# Antibody swaps against the protein component of ribonuclease P

A glutamate sits at the end of a helix, its charged side chain following a run of small and nonpolar residues. It belongs to the target, the protein component of ribonuclease P from Actinomycetota. The binder is an antibody Fv, numbered sequentially along each chain rather than by an antibody convention.

Target sequence: MAGPGEGNPSRPRRKRRRLSRSGEFDKVYREGKSHASRHLVVYSFPRTGDGEEPRLGISVGRKVGGAVDRNRVKRLLREAFWATVGELPTGYDFVIVARPAAGALAAEEGERGIATALAEVLEGAGLAGGAPS

Starting design: VH: QVQLKQSGPGLVQPSQSLSITCTVSGFMLVLANIHWVRQSPGKGLEWLGVIYFIGSTLYNTPFTSRLSINKDNSKSQVFFKMNSLQSNDTAIYYCARFVHGAGTLKVYWGQGTLVTVSA VL: DILLTQSPVILSVSPGERVSFSCRASQSVSNYLHWYQQRTNGSPRLLIKYATTLDSGIPSRFSGSGSGTDFTLSINSVESEDIADYYCQQHYSQRYTFGAGTKLELK

Predicted starting complex, target first:
Amino acid sequence: MAGPGEGNPSRPRRKRRRLSRSGEFDKVYREGKSHASRHLVVYSFPRTGDGEEPRLGISVGRKVGGAVDRNRVKRLLREAFWATVGELPTGYDFVIVARPAAGALAAEEGERGIATALAEVLEGAGLAGGAPS
Amino acid sequence: QVQLKQSGPGLVQPSQSLSITCTVSGFMLVLANIHWVRQSPGKGLEWLGVIYFIGSTLYNTPFTSRLSINKDNSKSQVFFKMNSLQSNDTAIYYCARFVHGAGTLKVYWGQGTLVTVSA
Amino acid sequence: DILLTQSPVILSVSPGERVSFSCRASQSVSNYLHWYQQRTNGSPRLLIKYATTLDSGIPSRFSGSGSGTDFTLSINSVESEDIADYYCQQHYSQRYTFGAGTKLELK
């Protein structure tokens, strides 16, 4: 999982920001708003502070598949999230949880399948940009 | 590398419809919003509308009755259609991607399609 | 819809002069205001993003200022390559708008 960096020595200097596995994941899970779809669950949590880039956590459990399958799903989700991040609300942290069906989706449909599933769960969560409706 | 490539006829008769296809590469269309902008003599740049990644659209108010934007994610193509063209619709038409972030912006333009509405 | 009014319509200057372009929004757009340059036969080029930040590769003679409703683009010493049309654009609203542009020309 790639994380962005900033120019501050006490912060990650990566291009993409990540949630740590310890307290940051737990906070988003416990206190964040969630939405589930067939393949994915998205959690979102507003951060204190304005204008900061979102941080992303990805969880892919063993029910998704073997290590190769899980790593594929994680990579495809990371790529898809960062490809659409400019269309999401600012000031939030996100956790995306892959449900067991995501493994088969990745194997059968690859990038496009995972990207479509991400678009669907973001829409269902009310996080998809722009549509006045 | 991100590319937006446009195709479609450049000469249109009055009252006819304009159709332009924007084919994208270097990113997944299913996750991207695609905007349309035209540039005409005298009016400069004019935002026409957007198709959001979920497929919904928003059009600039004067164009609502005659503009239709659709897409096919599997072909990475966005379809722009505008009806009832008149001479003042002569312009260069662009598809574009605006990628926003906290304090960041990148804009990718198609090459433009010169559309001339004959008198 | 948020109207962006640019003034003047035309700026005529000699090389080396300082010039300023005005953009006024009909309601606050915070700092969600961007400036583009368009030369003859070229695509629009992003110059200034979020009112004040130069885009990568833009010469330091360009600068932007303002927030809310009143914005200024400045060139502190005009060069011949700066001859172009200049547009402001907002994305505070879901419906983007552009100003009508200011043409920069040499005397």

All structures and effects here are computed rather than measured, with each outcome drawn from a comparison of predicted interfaces. Every round makes one swap in the running best. At first this is the starting design, which has no reliably predicted position on the target.

## Round 1: heavy-chain p.Phe98Leu

The swap p.Phe98Leu, in CDR-H3, is expected to hurt. It replaces an aromatic ring with a smaller branched side chain, but neither version docks convincingly, so contacts cannot explain the difference. Phe98 stays.

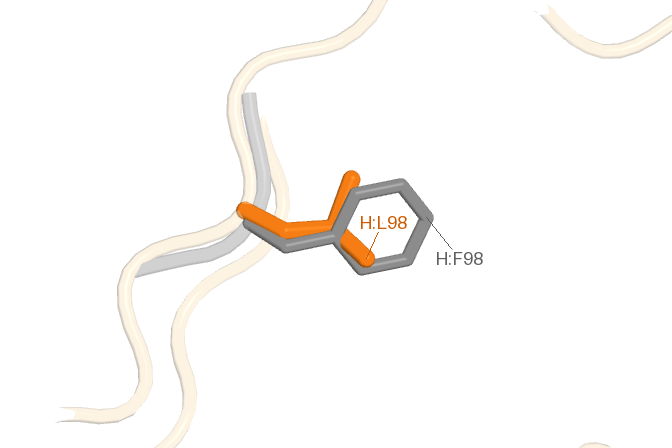
Heavy-chain p.Phe98Leu, with the old binder laid onto the new pose, the old side chain gray, the new one orange, and no target residue (otherwise blue) near enough to draw. Throughout, dashed lines are the polar contacts of just the one model drawn; the description keeps to bonds found in a majority of the models.

## Round 2: heavy-chain p.Arg97Gln

With p.Arg97Gln, at the base of CDR-H3, predicted binding is weaker. Glutamine removes a positive charge, which could matter near acidic target residues or within the antibody itself. Both placements are too uncertain to tell, and Arg97 is retained.

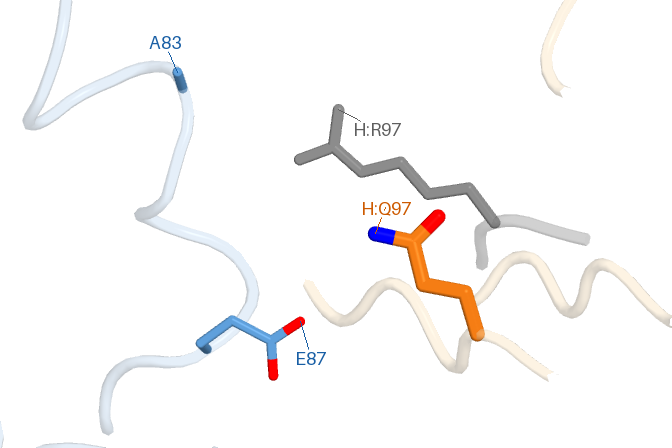
Heavy-chain p.Arg97Gln beside target Ala83 and Glu87.

## Round 3: heavy-chain p.His100Arg

The modelled interface improves with p.His100Arg in CDR-H3. The histidine version has no dependable pose, whereas Arg100 forms a hydrogen bond to the backbone of target Gly130. Arginine is long and rich in hydrogen-bond donors, which probably helps it reach the exposed backbone of this glycine-rich loop. This design becomes the running best.

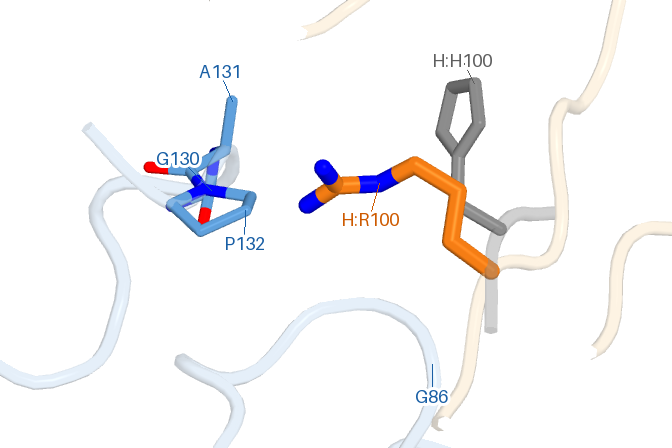
Heavy-chain p.His100Arg with target Gly86, Gly130, Ala131 and Pro132.

## Round 4: light-chain p.Gln94Glu

Predicted binding is about the same after p.Gln94Glu in CDR-L3. The glutamine grazes target Gly129 and Ala131, while the glutamate rests against Gly130. Elsewhere, heavy-chain Phe53 loses its contact with target Leu88. These target loop residues offer no positive side chain to reward the new charge, and the swap is set aside.

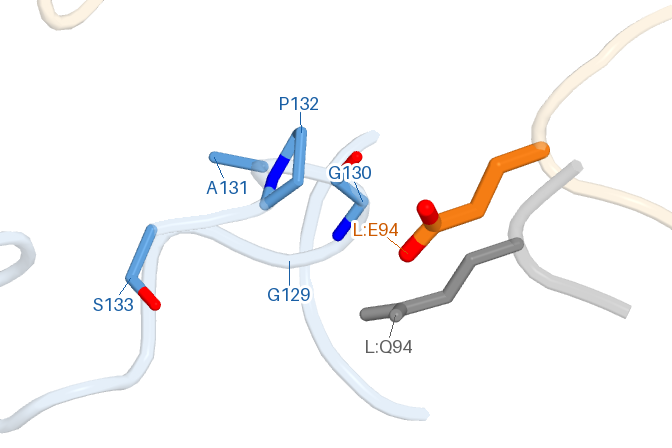
Light-chain p.Gln94Glu beside the target segment from Gly129 to Ser133.

## Round 5: heavy-chain p.Leu31Phe

Placing p.Leu31Phe in CDR-H1 makes predicted binding much weaker. Leu31 nestles against target Ala80, Thr84 and Ala115, spanning two helices, and its backbone hydrogen-bonds to Thr84. With phenylalanine, the antibody can no longer be placed with confidence. The likely problem is a rigid ring too large for the space among these small residues. Leu31 stays.

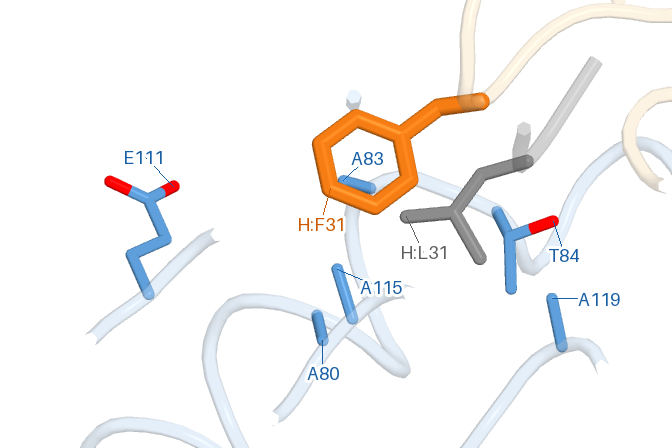
Heavy-chain p.Leu31Phe among target Ala80, Ala83, Thr84, Ala115 and Ala119.

## Round 6: heavy-chain p.Leu31Tyr

At the same position, p.Leu31Tyr is expected to hurt greatly. Leucine's packing and its backbone bond to target Thr84 again give way to an uncertain pose. Tyrosine adds a hydroxyl that could make hydrogen bonds, but it keeps the ring. The two results together suggest that size and shape are the constraint, and leucine is kept.

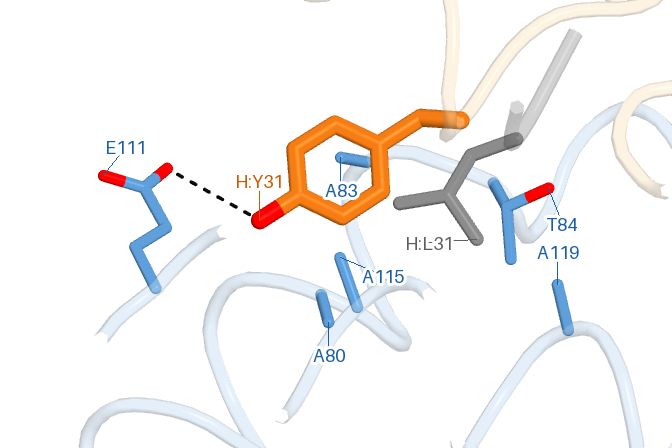
Heavy-chain p.Leu31Tyr with target Ala80, Thr84, Glu111 and Ala115.

## Round 7: heavy-chain p.Phe98Glu

The modelled interface deteriorates sharply with p.Phe98Glu. In the running best, Phe98 only brushes target Glu87, yet the variant has no trustworthy pose. Repulsion between the glutamates may contribute, but it cannot explain why uncharged leucine also fares worse here. An inference that fits both swaps is that the ring supports the shape of CDR-H3. Phe98 remains.

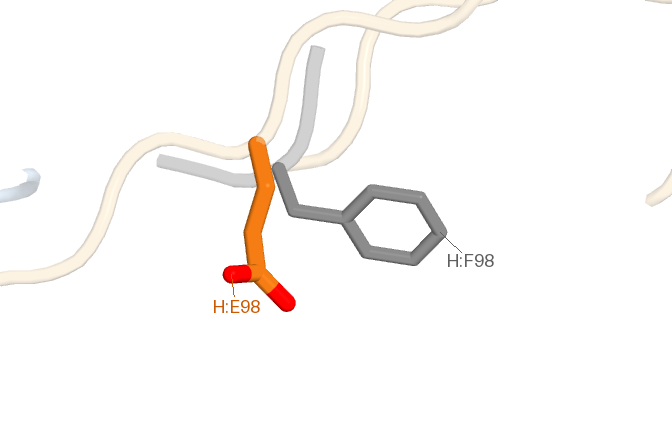
Heavy-chain p.Phe98Glu, with the variant laid onto the earlier design's pose and no target residue close enough to draw.

## Round 8: heavy-chain p.Ala102Gly

Predicted binding weakens with p.Ala102Gly in CDR-H3. Ala102 lies against the target loop of Gly51, Glu52 and Glu53, and the glycine version fails to settle into a reliable position. Removing a methyl group takes away packing surface and makes the backbone more flexible, either of which could account for the loss. Alanine stays.

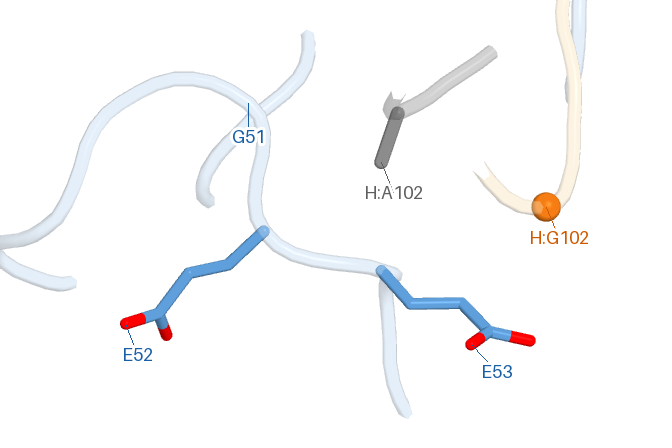
Heavy-chain p.Ala102Gly, with the variant laid onto the earlier design's pose, beside target Gly51, Glu52 and Glu53.

## Round 9: heavy-chain p.Gly103Ile

The neighboring swap, p.Gly103Ile, is expected to make little difference. Gly103 makes only a glancing contact with target Gly51, and isoleucine finds no consistent partner. Heavy-chain Phe53 also loses its packing against target Leu88. Added hydrophobic bulk seems to gain nothing without a surface to cover, and the running best is unchanged.

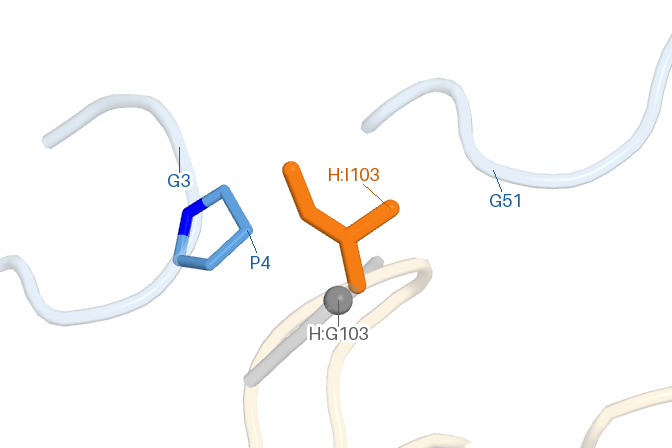
Heavy-chain p.Gly103Ile with target Gly3, Pro4 and Gly51.

## Round 10: heavy-chain p.Tyr52Lys

In CDR-H2, p.Tyr52Lys is expected to help. Tyr52 lies against target Gly129 and Gly130 and hydrogen-bonds to the backbone of Gly129, whereas lysine makes no lasting contact with the target. The antibody shifts, and heavy-chain Phe53 leaves target Leu88.

Lost contacts alone do not explain a gain. Perhaps removing the ring allows a better overall seating, or the positive charge suits a site with several acidic residues. Lys52 joins Arg100 in the running best.

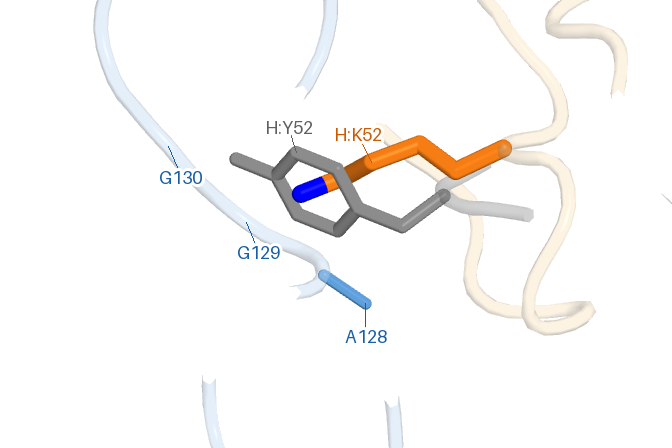
Heavy-chain p.Tyr52Lys beside target Ala128, Gly129 and Gly130.

## Round 11: heavy-chain p.Val30Phe

Predicted binding is far weaker with p.Val30Phe in CDR-H1. Val30 sits against target Ala115 and Thr116 on the face of a helix, and phenylalanine leaves the docking uncertain. Short target side chains let the antibody approach closely, so a large ring probably pushes the two surfaces apart. Valine is retained.

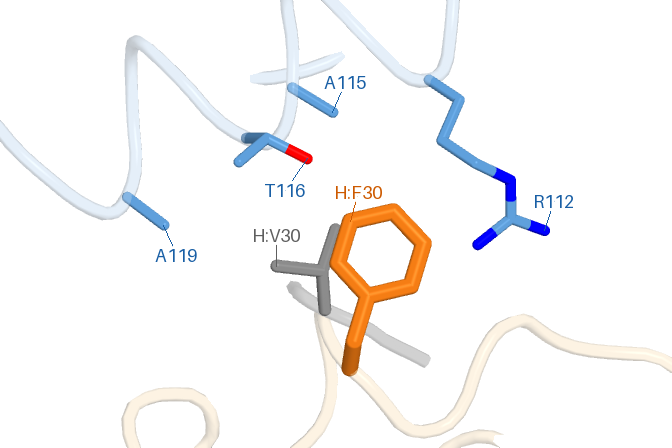
Heavy-chain p.Val30Phe with target Arg112, Ala115, Thr116 and Ala119.

## Round 12: heavy-chain p.Leu31Phe

When p.Leu31Phe is made in the design carrying Lys52, the modelled interface deteriorates severely. Leu31 now touches target Ala119 as well as Ala80, Thr84 and Ala115, and keeps its backbone bond to Thr84. Phenylalanine once more yields no reliable placement. The shift in round 10 apparently opens no room for a ring, and Leu31 stays.

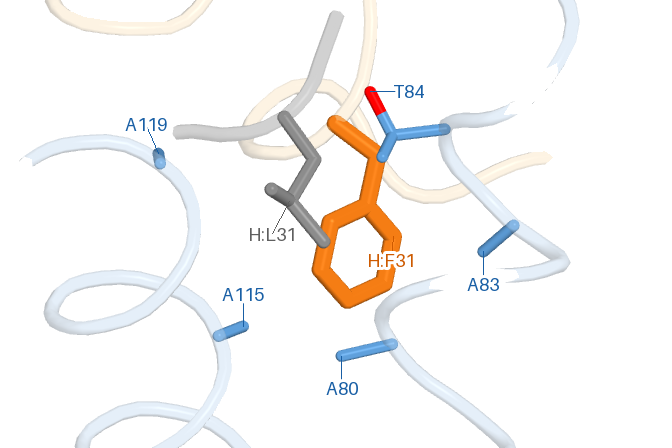
Heavy-chain p.Leu31Phe among target Ala80, Ala83, Thr84, Ala115 and Ala119.

## Round 13: heavy-chain p.Phe53Leu

With p.Phe53Leu in CDR-H2, predicted binding is much stronger. Phe53 rests on target Glu87, Ala119 and Ala128. Leucine keeps the two alanine contacts, releases Glu87 and makes a backbone hydrogen bond to target Glu123. The antibody shifts, and the backbones of heavy-chain Ile54 and Ser56 also bond to Glu123, while that of heavy-chain Asn33 bonds to Glu87.

In exchange, heavy-chain Arg100 gives up a salt bridge it has formed with Glu87, and light-chain Gln94 loses a hydrogen bond to the backbone of target Gly129. The smaller side chain probably lets the loop move in far enough for its backbone NH groups to meet the Glu123 carboxylate. A swap can thus matter most through the bonds it allows its neighbors to make. Leu53 is carried forward.

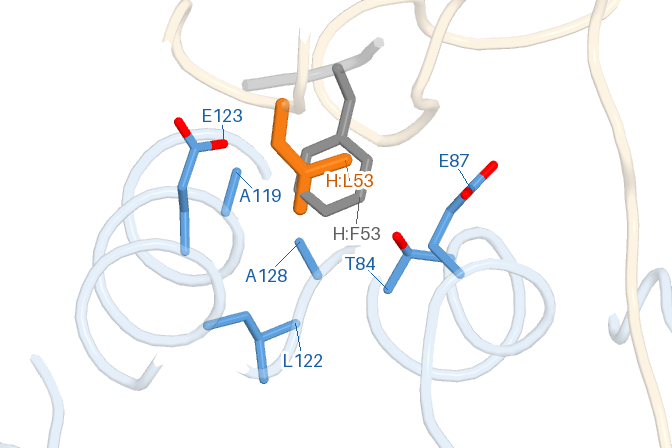
Heavy-chain p.Phe53Leu with target Thr84, Glu87, Ala119, Leu122, Glu123 and Ala128.

## Round 14: heavy-chain p.Asn33Leu

The modelled interface holds roughly steady with p.Asn33Leu in CDR-H1. Asn33 lies against target Glu87 and hydrogen-bonds to it through both backbone and side chain. Leucine loses the side-chain bond, keeps the other contacts and adds packing against target Ala128. The gain and loss plausibly cancel, and Asn33 remains.

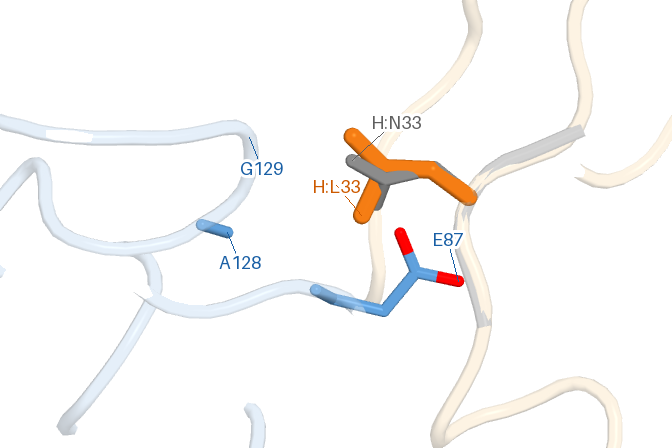
Heavy-chain p.Asn33Leu beside target Glu87, Ala128 and Gly129.

## Round 15: heavy-chain p.Met28Leu

Little change in predicted binding follows p.Met28Leu in CDR-H1. Methionine stretches across target Glu111, Arg112 and Ala115, while the shorter leucine reaches only Glu111. The other two contacts seem to contribute little, perhaps because they lie at the edge of the site. The running best keeps Met28.

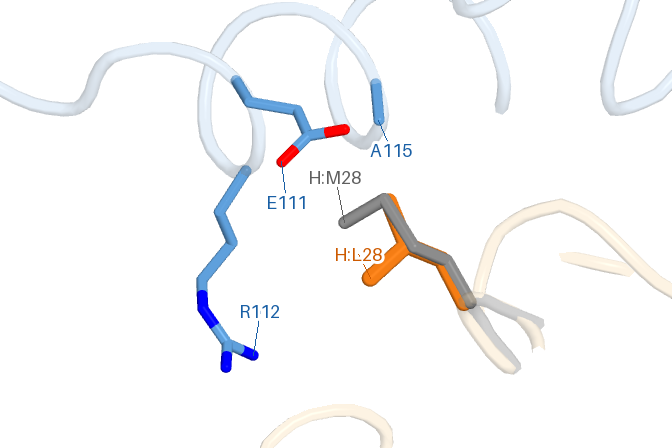
Heavy-chain p.Met28Leu with target Glu111, Arg112 and Ala115.

## Round 16: heavy-chain p.Lys106Arg

The CDR-H3 swap p.Lys106Arg is expected neither to help nor to hurt appreciably. Lys106 has no regular partner on the target, and arginine comes near target Arg13, another positive charge. That proximity offers no attraction, though it brings no clear penalty either. Lys106 stays.

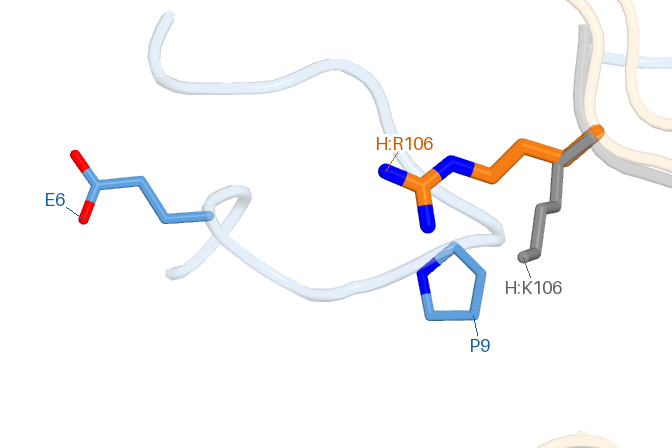
Heavy-chain p.Lys106Arg with target Glu6 and Pro9.

## The resulting design

The best design overall comes from round 13 and carries three heavy-chain swaps: p.His100Arg, p.Tyr52Lys and p.Phe53Leu. Its predicted binding is far stronger than that of the starting design, and its interface is modelled with confidence.

Final design: VH: QVQLKQSGPGLVQPSQSLSITCTVSGFMLVLANIHWVRQSPGKGLEWLGVIKLIGSTLYNTPFTSRLSINKDNSKSQVFFKMNSLQSNDTAIYYCARFVRGAGTLKVYWGQGTLVTVSA VL: DILLTQSPVILSVSPGERVSFSCRASQSVSNYLHWYQQRTNGSPRLLIKYATTLDSGIPSRFSGSGSGTDFTLSINSVESEDIADYYCQQHYSQRYTFGAGTKLELK

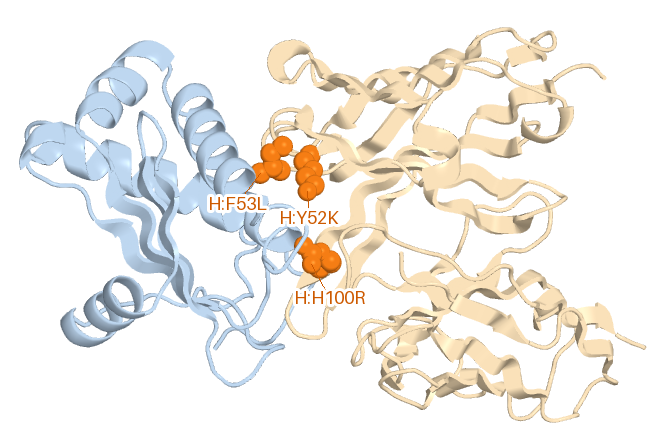
The whole final complex, with the target pale blue, the binder pale orange and the side chains that differ from the start shown as orange spheres.

## What the predictions favor

The predictions favor compact aliphatic side chains against the small residues of the two target helices. Heavy-chain Val30 covers target Ala115 and Thr116, Leu31 fits among Ala80, Thr84 and Ala115, and Leu53 meets Ala119 and the nearby loop residue Ala128.

Around this packing, the target's glutamates call for hydrogen-bond donors, many supplied by the antibody backbone. Target Glu123 bonds to heavy-chain Leu53, Ile54 and Ser56. Target Glu87 bonds to the backbone at heavy-chain position 33, where asparagine and leucine serve about equally. Heavy-chain Arg100, favored over histidine, now bonds to the backbone of target Gly86 and Glu87, and heavy-chain Ala102 packs against target Glu52 and Glu53, with a backbone bond to the latter.

Heavy-chain position 52 does better with lysine than tyrosine, though no direct contact explains why. The swaps tried at heavy-chain positions 28, 103 and 106 and light-chain position 94 make little difference. The predictions argue against giving up heavy-chain Arg97 or Phe98, against trimming Ala102 to glycine, and above all against aromatic rings at heavy-chain positions 30, 31 and 53, where the antibody appears to need a close approach to the helices.